A tryptophan on a β-strand marks this site on a DUF3168 domain-containing protein from Burkholderiales. Nearby, a short loop connects the sheet to an alanine-rich helix. The binder is an antibody Fv.

Target: MTLIESLQAVLQPLATGGSWYQVNTTEPAVTPYIVFARIPSPANVTLLGPSNLQNTRLQIDAYSRSVQELIALGDSIEAAMAAAGFTNVPLTQRDMYEPDTKLHRTSYEYSVWSTN

Starting design: VH: QVQLVQSGGEVKKPGASVKVSCKASGYIFLLYAISWVRQAPGQGLEWMGWILPIQGYTNYEQKFQGRVTMTTDTSTGTAYMELRSLTSDDTAVYYCARRYVEDGKPTARAVLGVWGQGTTVTVSS VL: DIQLTQSPDSLAVSLGERATINCKSSQSLFLKAFNKNALAWYQQKPGQPPKLLIYWASTRASGVPDRFSGSGSGTDFTLTISSLQAEDVAVYYCQQAYGSTATFGGGTKVDIK

Co-folded model of the target and the binder:
Amino acid sequence: MTLIESLQAVLQPLATGGSWYQVNTTEPAVTPYIVFARIPSPANVTLLGPSNLQNTRLQIDAYSRSVQELIALGDSIEAAMAAAGFTNVPLTQRDMYEPDTKLHRTSYEYSVWSTN
Amino acid sequence: QVQLVQSGGEVKKPGASVKVSCKASGYIFLLYAISWVRQAPGQGLEWMGWILPIQGYTNYEQKFQGRVTMTTDTSTGTAYMELRSLTSDDTAVYYCARRYVEDGKPTARAVLGVWGQGTTVTVSS
Amino acid sequence: DIQLTQSPDSLAVSLGERATINCKSSQSLFLKAFNKNALAWYQQKPGQPPKLLIYWASTRASGVPDRFSGSGSGTDFTLTISSLQAEDVAVYYCQQAYGSTATFGGGTKVDIK
Repeated sequence: MTLIESLQAVLQPLATGGSWYQVNTTEPAVTPYIVFARIPSPANVTLLGPSNLQNTRLQIDAYSRSVQELIALGDSIEAAMAAAGFTNVPLTQRDMYEPDTKLHRTSYEYSVWSTN
Repeated sequence: QVQLVQSGGEVKKPGASVKVSCKASGYIFLLYAISWVRQAPGQGLEWMGWILPIQGYTNYEQKFQGRVTMTTDTSTGTAYMELRSLTSDDTAVYYCARRYVEDGKPTARAVLGVWGQGTTVTVSS
Repeated sequence: DIQLTQSPDSLAVSLGERATINCKSSQSLFLKAFNKNALAWYQQKPGQPPKLLIYWASTRASGVPDRFSGSGSGTDFTLTISSLQAEDVAVYYCQQAYGSTATFGGGTKVDIK
């Protein structure tokens, strides 16, 4: 099972609108929903560990029309990532509002580590 | 085989600090969280926090926030727990423990499968 | 903060009989992502570190005898020793492993009657 497949499996049940790699293509989008994607990584620590150790930096975005629902979804994401079978570290969290869709968004960044 | 070997027992005075070491072997040290758990004489288990050696990410129990520092030395595969401003209430056996792992199956980070032998810290005037 | 309450505090059971230990959580331990409850059980004998028995509320860790079983969901959980053996005299702890924190229950001492 790939990392992306593992993330999909972990995140999908957390939100009524499901989880989507890169973009939610449904119209109209069912809220709440999650979008996740790989983003550019900062410095790699492979010089300090095994040569087959890989880092993937992830952005996980939660969307909802309700701030209260979004906070509860964020707690669910944290709990799921803490129990996932892949090593991961939460990095940052940012709250935003999307005026075009009128959705609240919380963006989470994770560092994910695995061996080839 | 996975092993966690801890430093020897210590006697401290109130107000001092203690730093307990936990030498890990038999696995990729960077990938698995190490928790610290203490047990006062005749008492139950008390979780203090965990550290994930990769990037040094920590999560401390609220009671210890501000008094505990968990660190690692990745070159030696050693985890450390430092507890400051000791009182007699900190007299306990301190354990390190690694996250339980079973053949790629998901487990919660705080589930503890491998335990060190324990380090007795006695705080007395 | 998640609090765990174990009952009873101590239990005396005849050899070969069933021992039942309860653990109650102040909030649900159910993780939707895994369709499982984040509760573990540990055994601790005098002078030894704890030993993991059960995780995900009902899954036995490797090498744990079949007489140990876990059950329950949400907030109410049970450890059962179906036929108590002499080597099972110990203190048993439940532990929540929900999210990024952990909490242990107060422990249940199991003795032979």

All structures and binding effects here come from computation rather than measurement. Binder residues are marked VH or VL and numbered sequentially along each chain; unmarked residues belong to the target. Each variant is built on, and compared with, the best design so far, called the parent.

## Variant 1

Does the variant with VH Leu52→Ile and VH Gln55→Glu hold on to the target more tightly?

Result: Yes, by prediction, and it becomes the parent. VH Ile52 packs against Val89 instead of Thr87, which VH Leu31 also stops packing against. VH Glu55 keeps the glutamine's hydrogen bonds to Ser111 and Trp113 and adds contact with Val89. Fuller coverage of this hydrophobic strand residue may help, though neither substitution is tested alone.

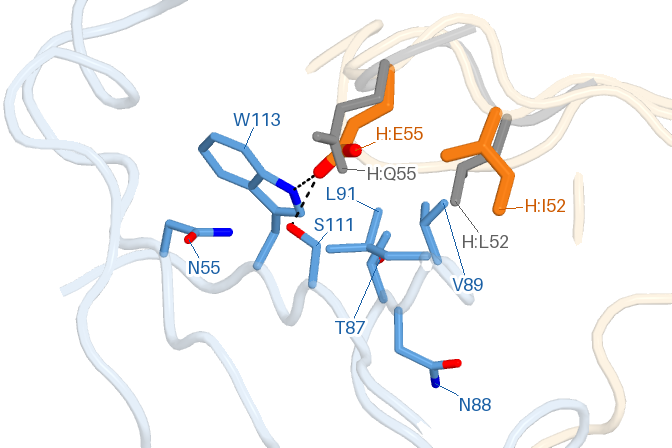
VH Leu52→Ile and VH Gln55→Glu, old side chains gray and new ones orange, with target residues including Val89, Ser111 and Trp113 in blue. Dashes in these pictures mark polar contacts in a single prediction; only those that persist from model to model count as bonds in the text.

## Variant 2

Do VH Pro106→Phe and VL Ala33→Phe improve binding?

Result: No, predicted binding is far worse. In the parent, VH Pro106 rests on Gly85, and VL Ala33 fits against Val10 and Ala80. The variant cannot be placed reliably on the target, so crowding by the rings is only a guess.

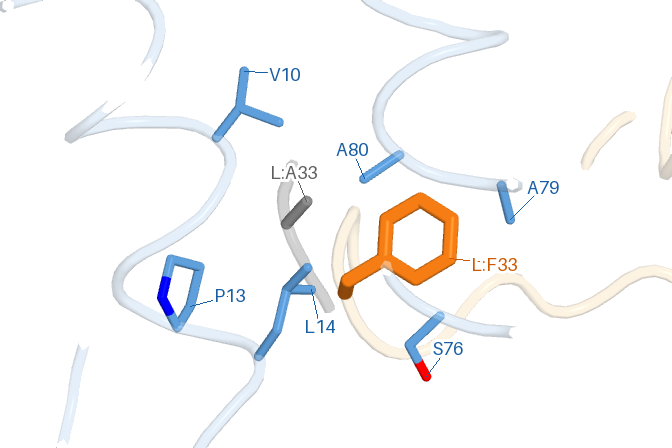
VL Ala33→Phe near Val10, Pro13, Leu14 and Ala80.

## Variant 3

Do VH Ile54→Val and VH Lys105→Arg disrupt association with the target?

Result: No, modelled association is essentially unaffected, and the parent stays. The smaller VH Val54 still lies against Trp113. VH Arg105 only grazes Gly85, while the lysine has no lasting contact.

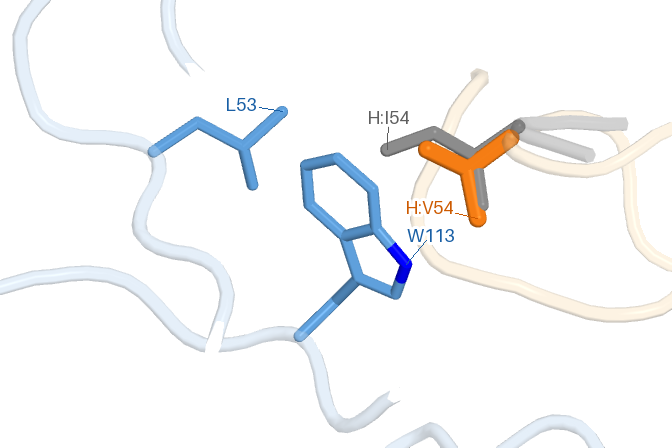
VH Ile54→Val beside Leu53 and Trp113.

## Variant 4

Do VH Ile54→Leu and VH Arg109→Lys give a tighter hold?

Result: Seemingly not; the predicted grip loosens greatly. Both positions keep their partners, Trp113 for the first and Ala82 and Asn88 for the second. However, VH Glu55 loses its packing against Val89 and Trp113, perhaps because the differently branched neighbour displaces it.

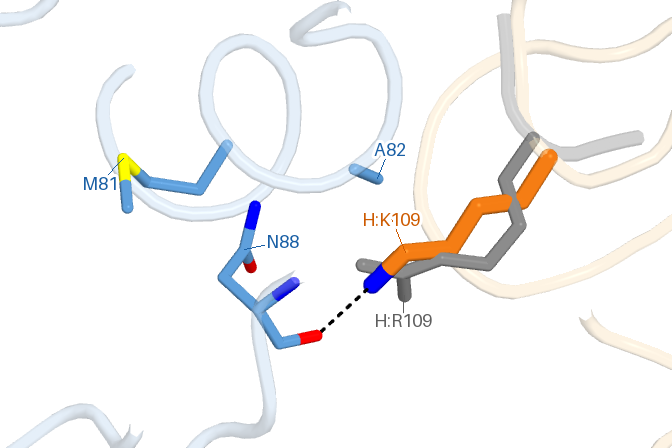
VH Arg109→Lys with Met81, Ala82 and Asn88.

## Variant 5

Do VH Glu55→Ala and VL Phe34→Gln improve binding?

Result: No, computed binding is much worse. Alanine cannot hydrogen-bond to Ser111 and Trp113. VL Phe34 covers a nonpolar patch of Val10, Ala80, Ala83 and Ala84, of which the polar glutamine retains only Ala83. Either loss could be responsible.

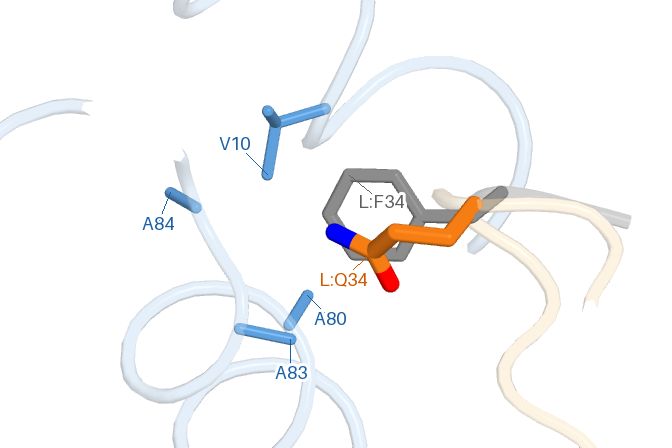
VL Phe34→Gln with Val10, Ala80, Ala83 and Ala84.

## Variant 6

Do VH Glu55→Asp and VH Arg109→Tyr disrupt association?

Result: Yes, association is predicted to weaken. VH Tyr109 preserves the arginine's contacts with Ala82 and Asn88. VH Asp55 keeps the charge and the Val89 contact but loses Ser111 and Trp113, suggesting that it is too short to reach them.

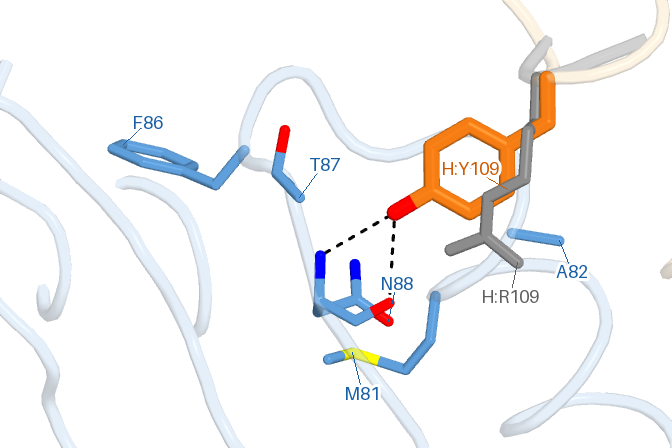
VH Arg109→Tyr near Ala82, Thr87 and Asn88.

## Variant 7

Does the variant with VH Ala108→Gly and VH Arg109→His hold on more tightly?

Result: Yes, the modelled grip tightens, and both substitutions carry forward. VH Gly108 trades packing against Ala83 for a backbone-to-backbone hydrogen bond with it. VH His109 keeps its packing and backbone bond with Ala82 but gives up the bond to Asn88. Elsewhere, VH Pro106 gains Ala84 and VH Leu30 gains Leu53. Removing the methyl group may let the loop settle against the helix end, though histidine could also contribute.

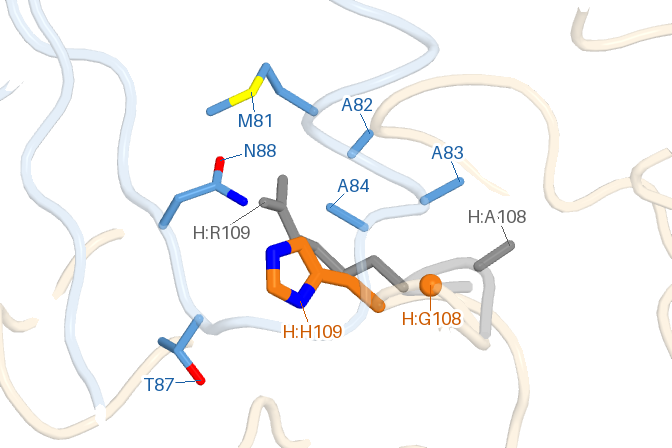
VH Ala108→Gly and VH Arg109→His with Ala82, Ala83, Ala84 and Asn88.

## Variant 8

Do VH Gly108→Trp and VL Gly99→Val improve binding?

Result: No, they make predicted binding far worse. VH Trp108 leans on Ala83, but the backbone bonds to Ala83 and Ala82 both disappear, as though its bulk pushes the loop away. VL Val99 loses the glycine's faint contact with Ala82.

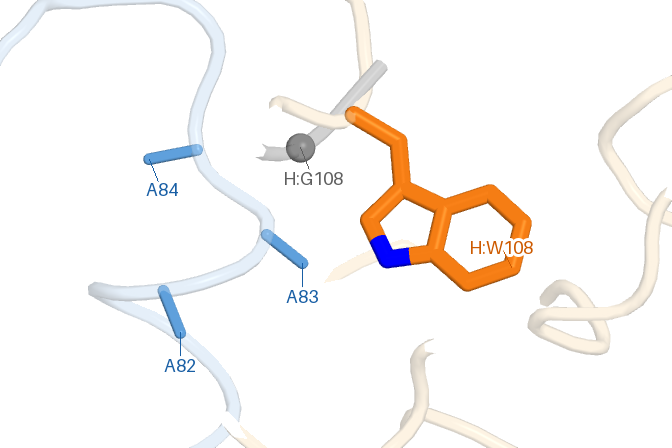
VH Gly108→Trp beside Ala82, Ala83 and Ala84.

## Variant 9

Do VH Ile28→Pro and VL Leu31→Tyr disrupt association?

Result: Yes, computed association is severely disrupted. VH Pro28 loses only glancing contacts with Asn52, Leu53 and Thr115. VL Tyr31 keeps Ala79, adds a hydrogen bond to its backbone and reaches Ala83. These contacts do not explain the decline.

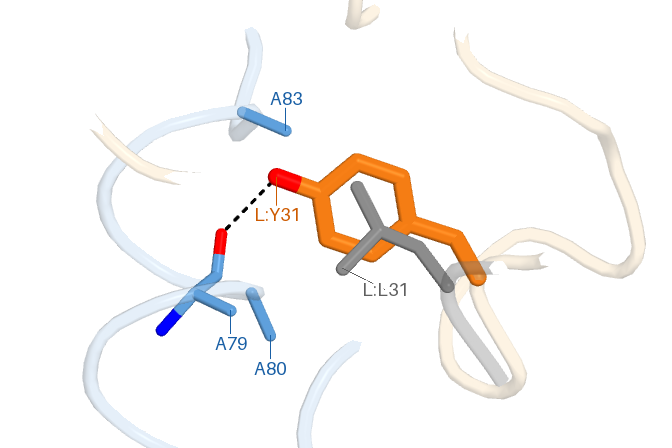
VL Leu31→Tyr with Ala79, Ala80 and Ala83.

## Variant 10

Do VH Tyr57→Ser and VL Tyr98→Val tighten the hold?

Result: Seemingly not; the predicted grip loosens. VH Ser57 keeps Val89 but loses Pro90, and VL Val98 falls short of Ala79. VL Leu31 also leaves Ala79, and VL Phe34 leaves Ala84. The lost packing probably outweighs a new backbone bond between VH Thr107 and Ala83.

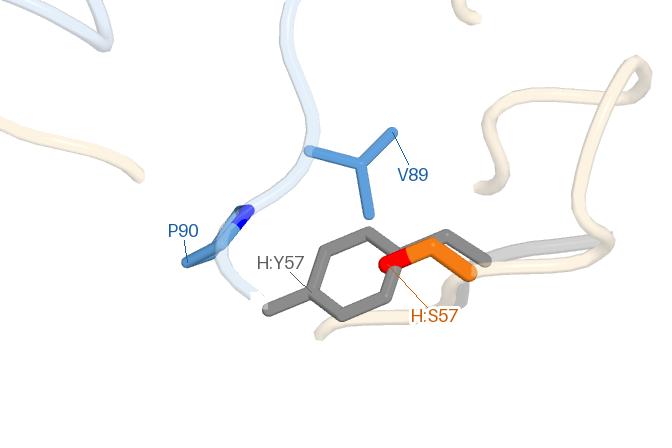
VH Tyr57→Ser beside Val89 and Pro90.

## Variant 11

Do VH Ile52→Met and VH Glu55→Ser improve binding?

Result: No, modelled binding is much worse. VH Met52 spans Thr87 as well as Val89, but VH Ser55 retains only Val89. Serine can form hydrogen bonds, yet apparently lacks the reach for Ser111 and Trp113.

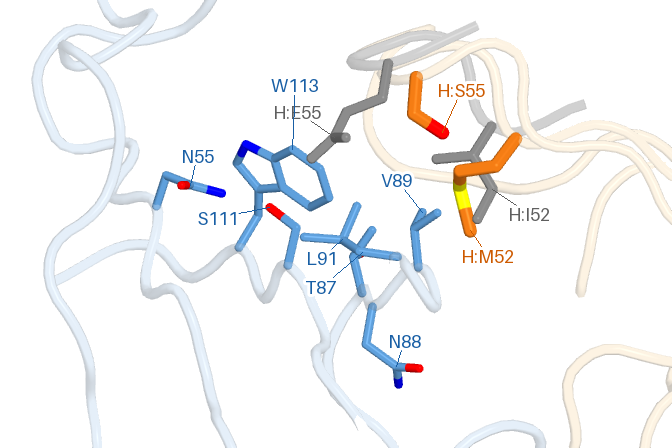
VH Ile52→Met and VH Glu55→Ser with Thr87, Val89, Ser111 and Trp113.

## Variant 12

Do VH Gly108→Arg and VL Leu31→Phe disrupt association?

Result: Yes, association is expected to suffer greatly. No dependable arrangement of the complex emerges, so the new contacts are unknown. Both substitutions add bulk where the parent meets the helix, at Ala83 and Ala79 respectively, and there may be little room for it.

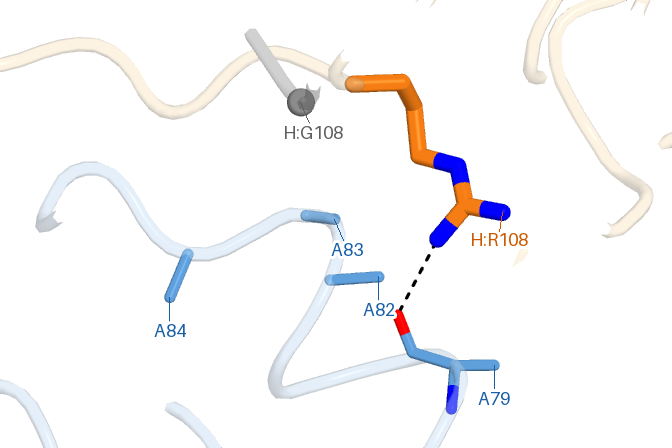
VH Gly108→Arg near Ala79, Ala82, Ala83 and Ala84.

## Variant 13

Does the variant with VH Tyr57→Asp and VL Leu31→Val hold on more tightly?

Result: Seemingly not; its computed grip loosens sharply. VL Val31 still meets Ala79. VH Asp57 loses Pro90 and puts a charge against nonpolar Val89, a plausible cost. The backbone bond from VH Gly108 to Ala83 also goes.

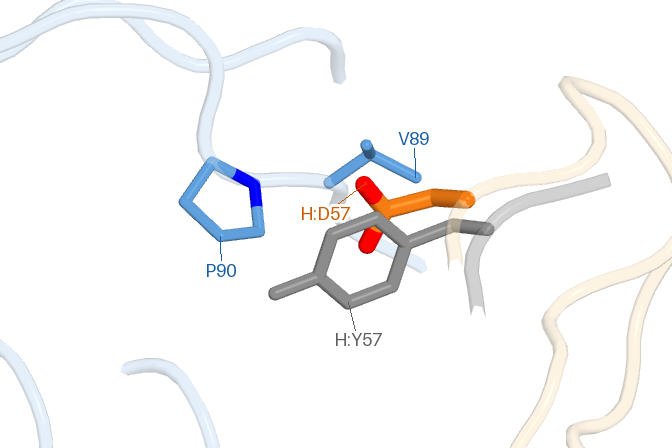
VH Tyr57→Asp beside Val89 and Pro90.

## Variant 14

Do VH Tyr57→Phe and VH Pro106→Gly improve binding?

Result: No, the predicted effect is roughly neutral, so the parent stays. VH Phe57 covers both Val89 and Pro90, suggesting that the ring matters more than the hydroxyl. VH Gly106 merely brushes Ala84, where proline packs, with no evident net cost.

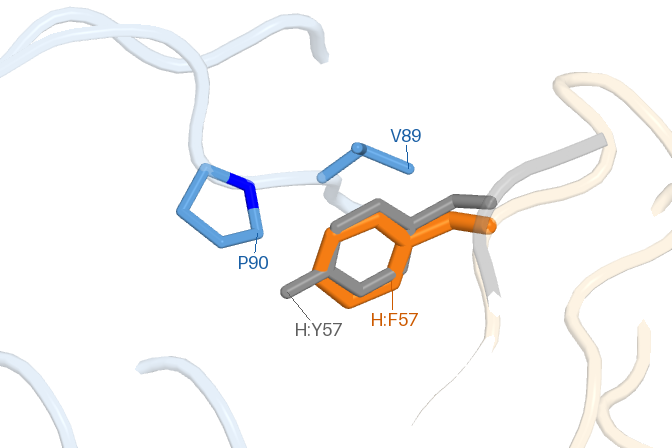
VH Tyr57→Phe beside Val89 and Pro90.

## Variant 15

Do VH Leu31→Phe and VL Ser100→Glu disrupt association?

Result: Yes, modelled association is strongly disrupted. VH Phe31 keeps the leucine's contacts and adds packing against Thr87, Ser114 and Thr115, while VH Leu30 loses Leu53. VL Glu100, like the serine, only skims the target. The contacts give no clear cause, though repulsion from Glu78, which lies near the serine, is possible.

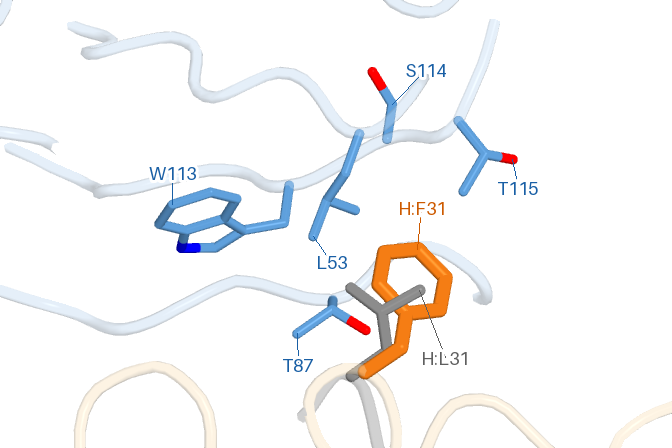
VH Leu31→Phe with Leu53, Thr87, Trp113, Ser114 and Thr115.

## Variant 16

Do VH Tyr32→Asn and VH Ile52→Leu give a tighter hold?

Result: Yes, the predicted grip tightens, and this becomes the parent. The restored VH Leu52 moves from Val89 back to Thr87. Neither residue at VH position 32 makes steady target contact, but VH Arg99 exchanges its hydrogen bond to the Ala84 backbone for bonds to the Gly85 backbone and Thr87. The benefit may therefore be indirect, with the smaller asparagine letting the arginine shift.

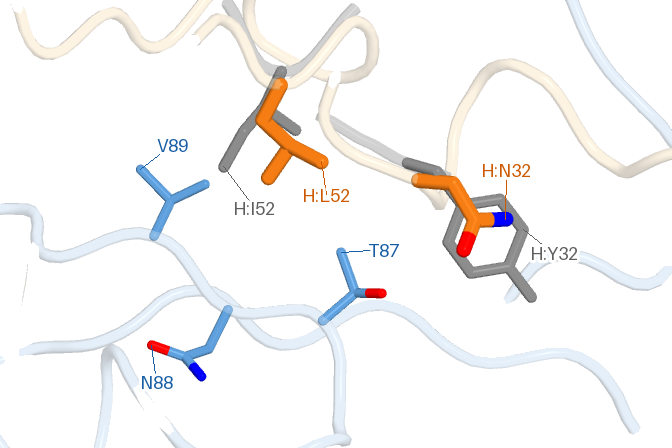
VH Tyr32→Asn and VH Ile52→Leu with Thr87, Asn88 and Val89.

## Variant 17

Do VH Leu30→Glu and VL Phe34→Ile improve binding?

Result: No, computed binding is far worse. VH position 30 stays marginal, near Leu53. VL Ile34 abandons the phenylalanine's patch except for a light touch on Ala83, and VH Arg99 loses its bond to Gly85. Hydrophobicity alone seems not to replace the broad ring.

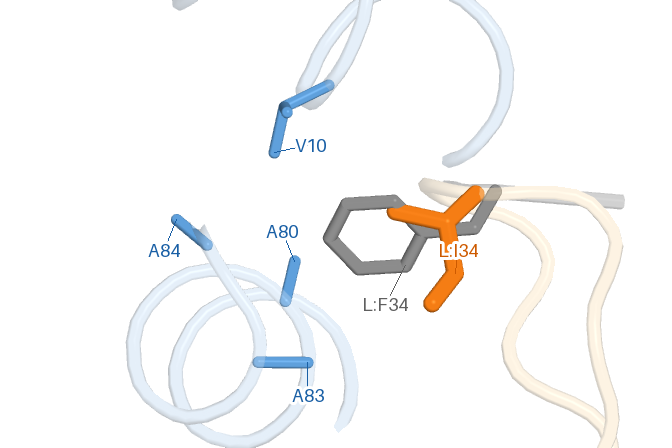
VL Phe34→Ile with Val10, Ala80, Ala83 and Ala84.

## What the target wants

Variant 16 is the best design overall and is predicted to bind far better than the start. It carries VH Tyr32→Asn, VH Gln55→Glu, VH Ala108→Gly and VH Arg109→His, with VL unchanged.

Final design: VH: QVQLVQSGGEVKKPGASVKVSCKASGYIFLLNAISWVRQAPGQGLEWMGWILPIEGYTNYEQKFQGRVTMTTDTSTGTAYMELRSLTSDDTAVYYCARRYVEDGKPTGHAVLGVWGQGTTVTVSS VL: DIQLTQSPDSLAVSLGERATINCKSSQSLFLKAFNKNALAWYQQKPGQPPKLLIYWASTRASGVPDRFSGSGSGTDFTLTISSLQAEDVAVYYCQQAYGSTATFGGGTKVDIK

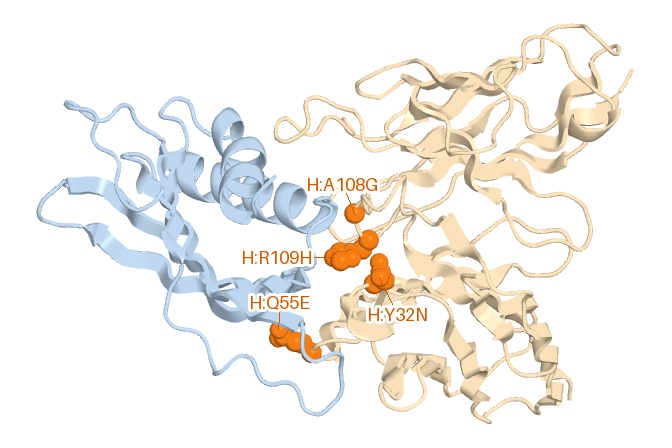
The whole final complex, target pale blue and binder pale orange, with side chains that differ from the start as orange spheres.

Because the substitutions come in pairs, preferences at single positions are inferences. On the strands, the predictions favor glutamate at VH 55, long enough to hydrogen-bond to Ser111 and Trp113, and an aromatic ring at VH 57 over Val89 and Pro90. Medium-sized aliphatic residues complete this face: VH Leu31 on Leu53 and Trp113, VH Leu52 on Thr87, and isoleucine or valine at VH 54 on Trp113.

Along the loop and helices, they favor VH Arg99 bonding to Gly85 and Thr87, and VH Gly108 with VH His109 close against Ala83 and Ala82. VL Phe34 and the small VL Ala33 cover the patch around Val10 and Ala80, while VL Leu31 and VL Tyr98 meet Ala79.

The predictions disfavor short side chains at VH 55, loss of the rings at VH 57 or VL 34, and added bulk at VH 108, VH 31, VL 31 or VL 33, even where a larger residue touches more of the target.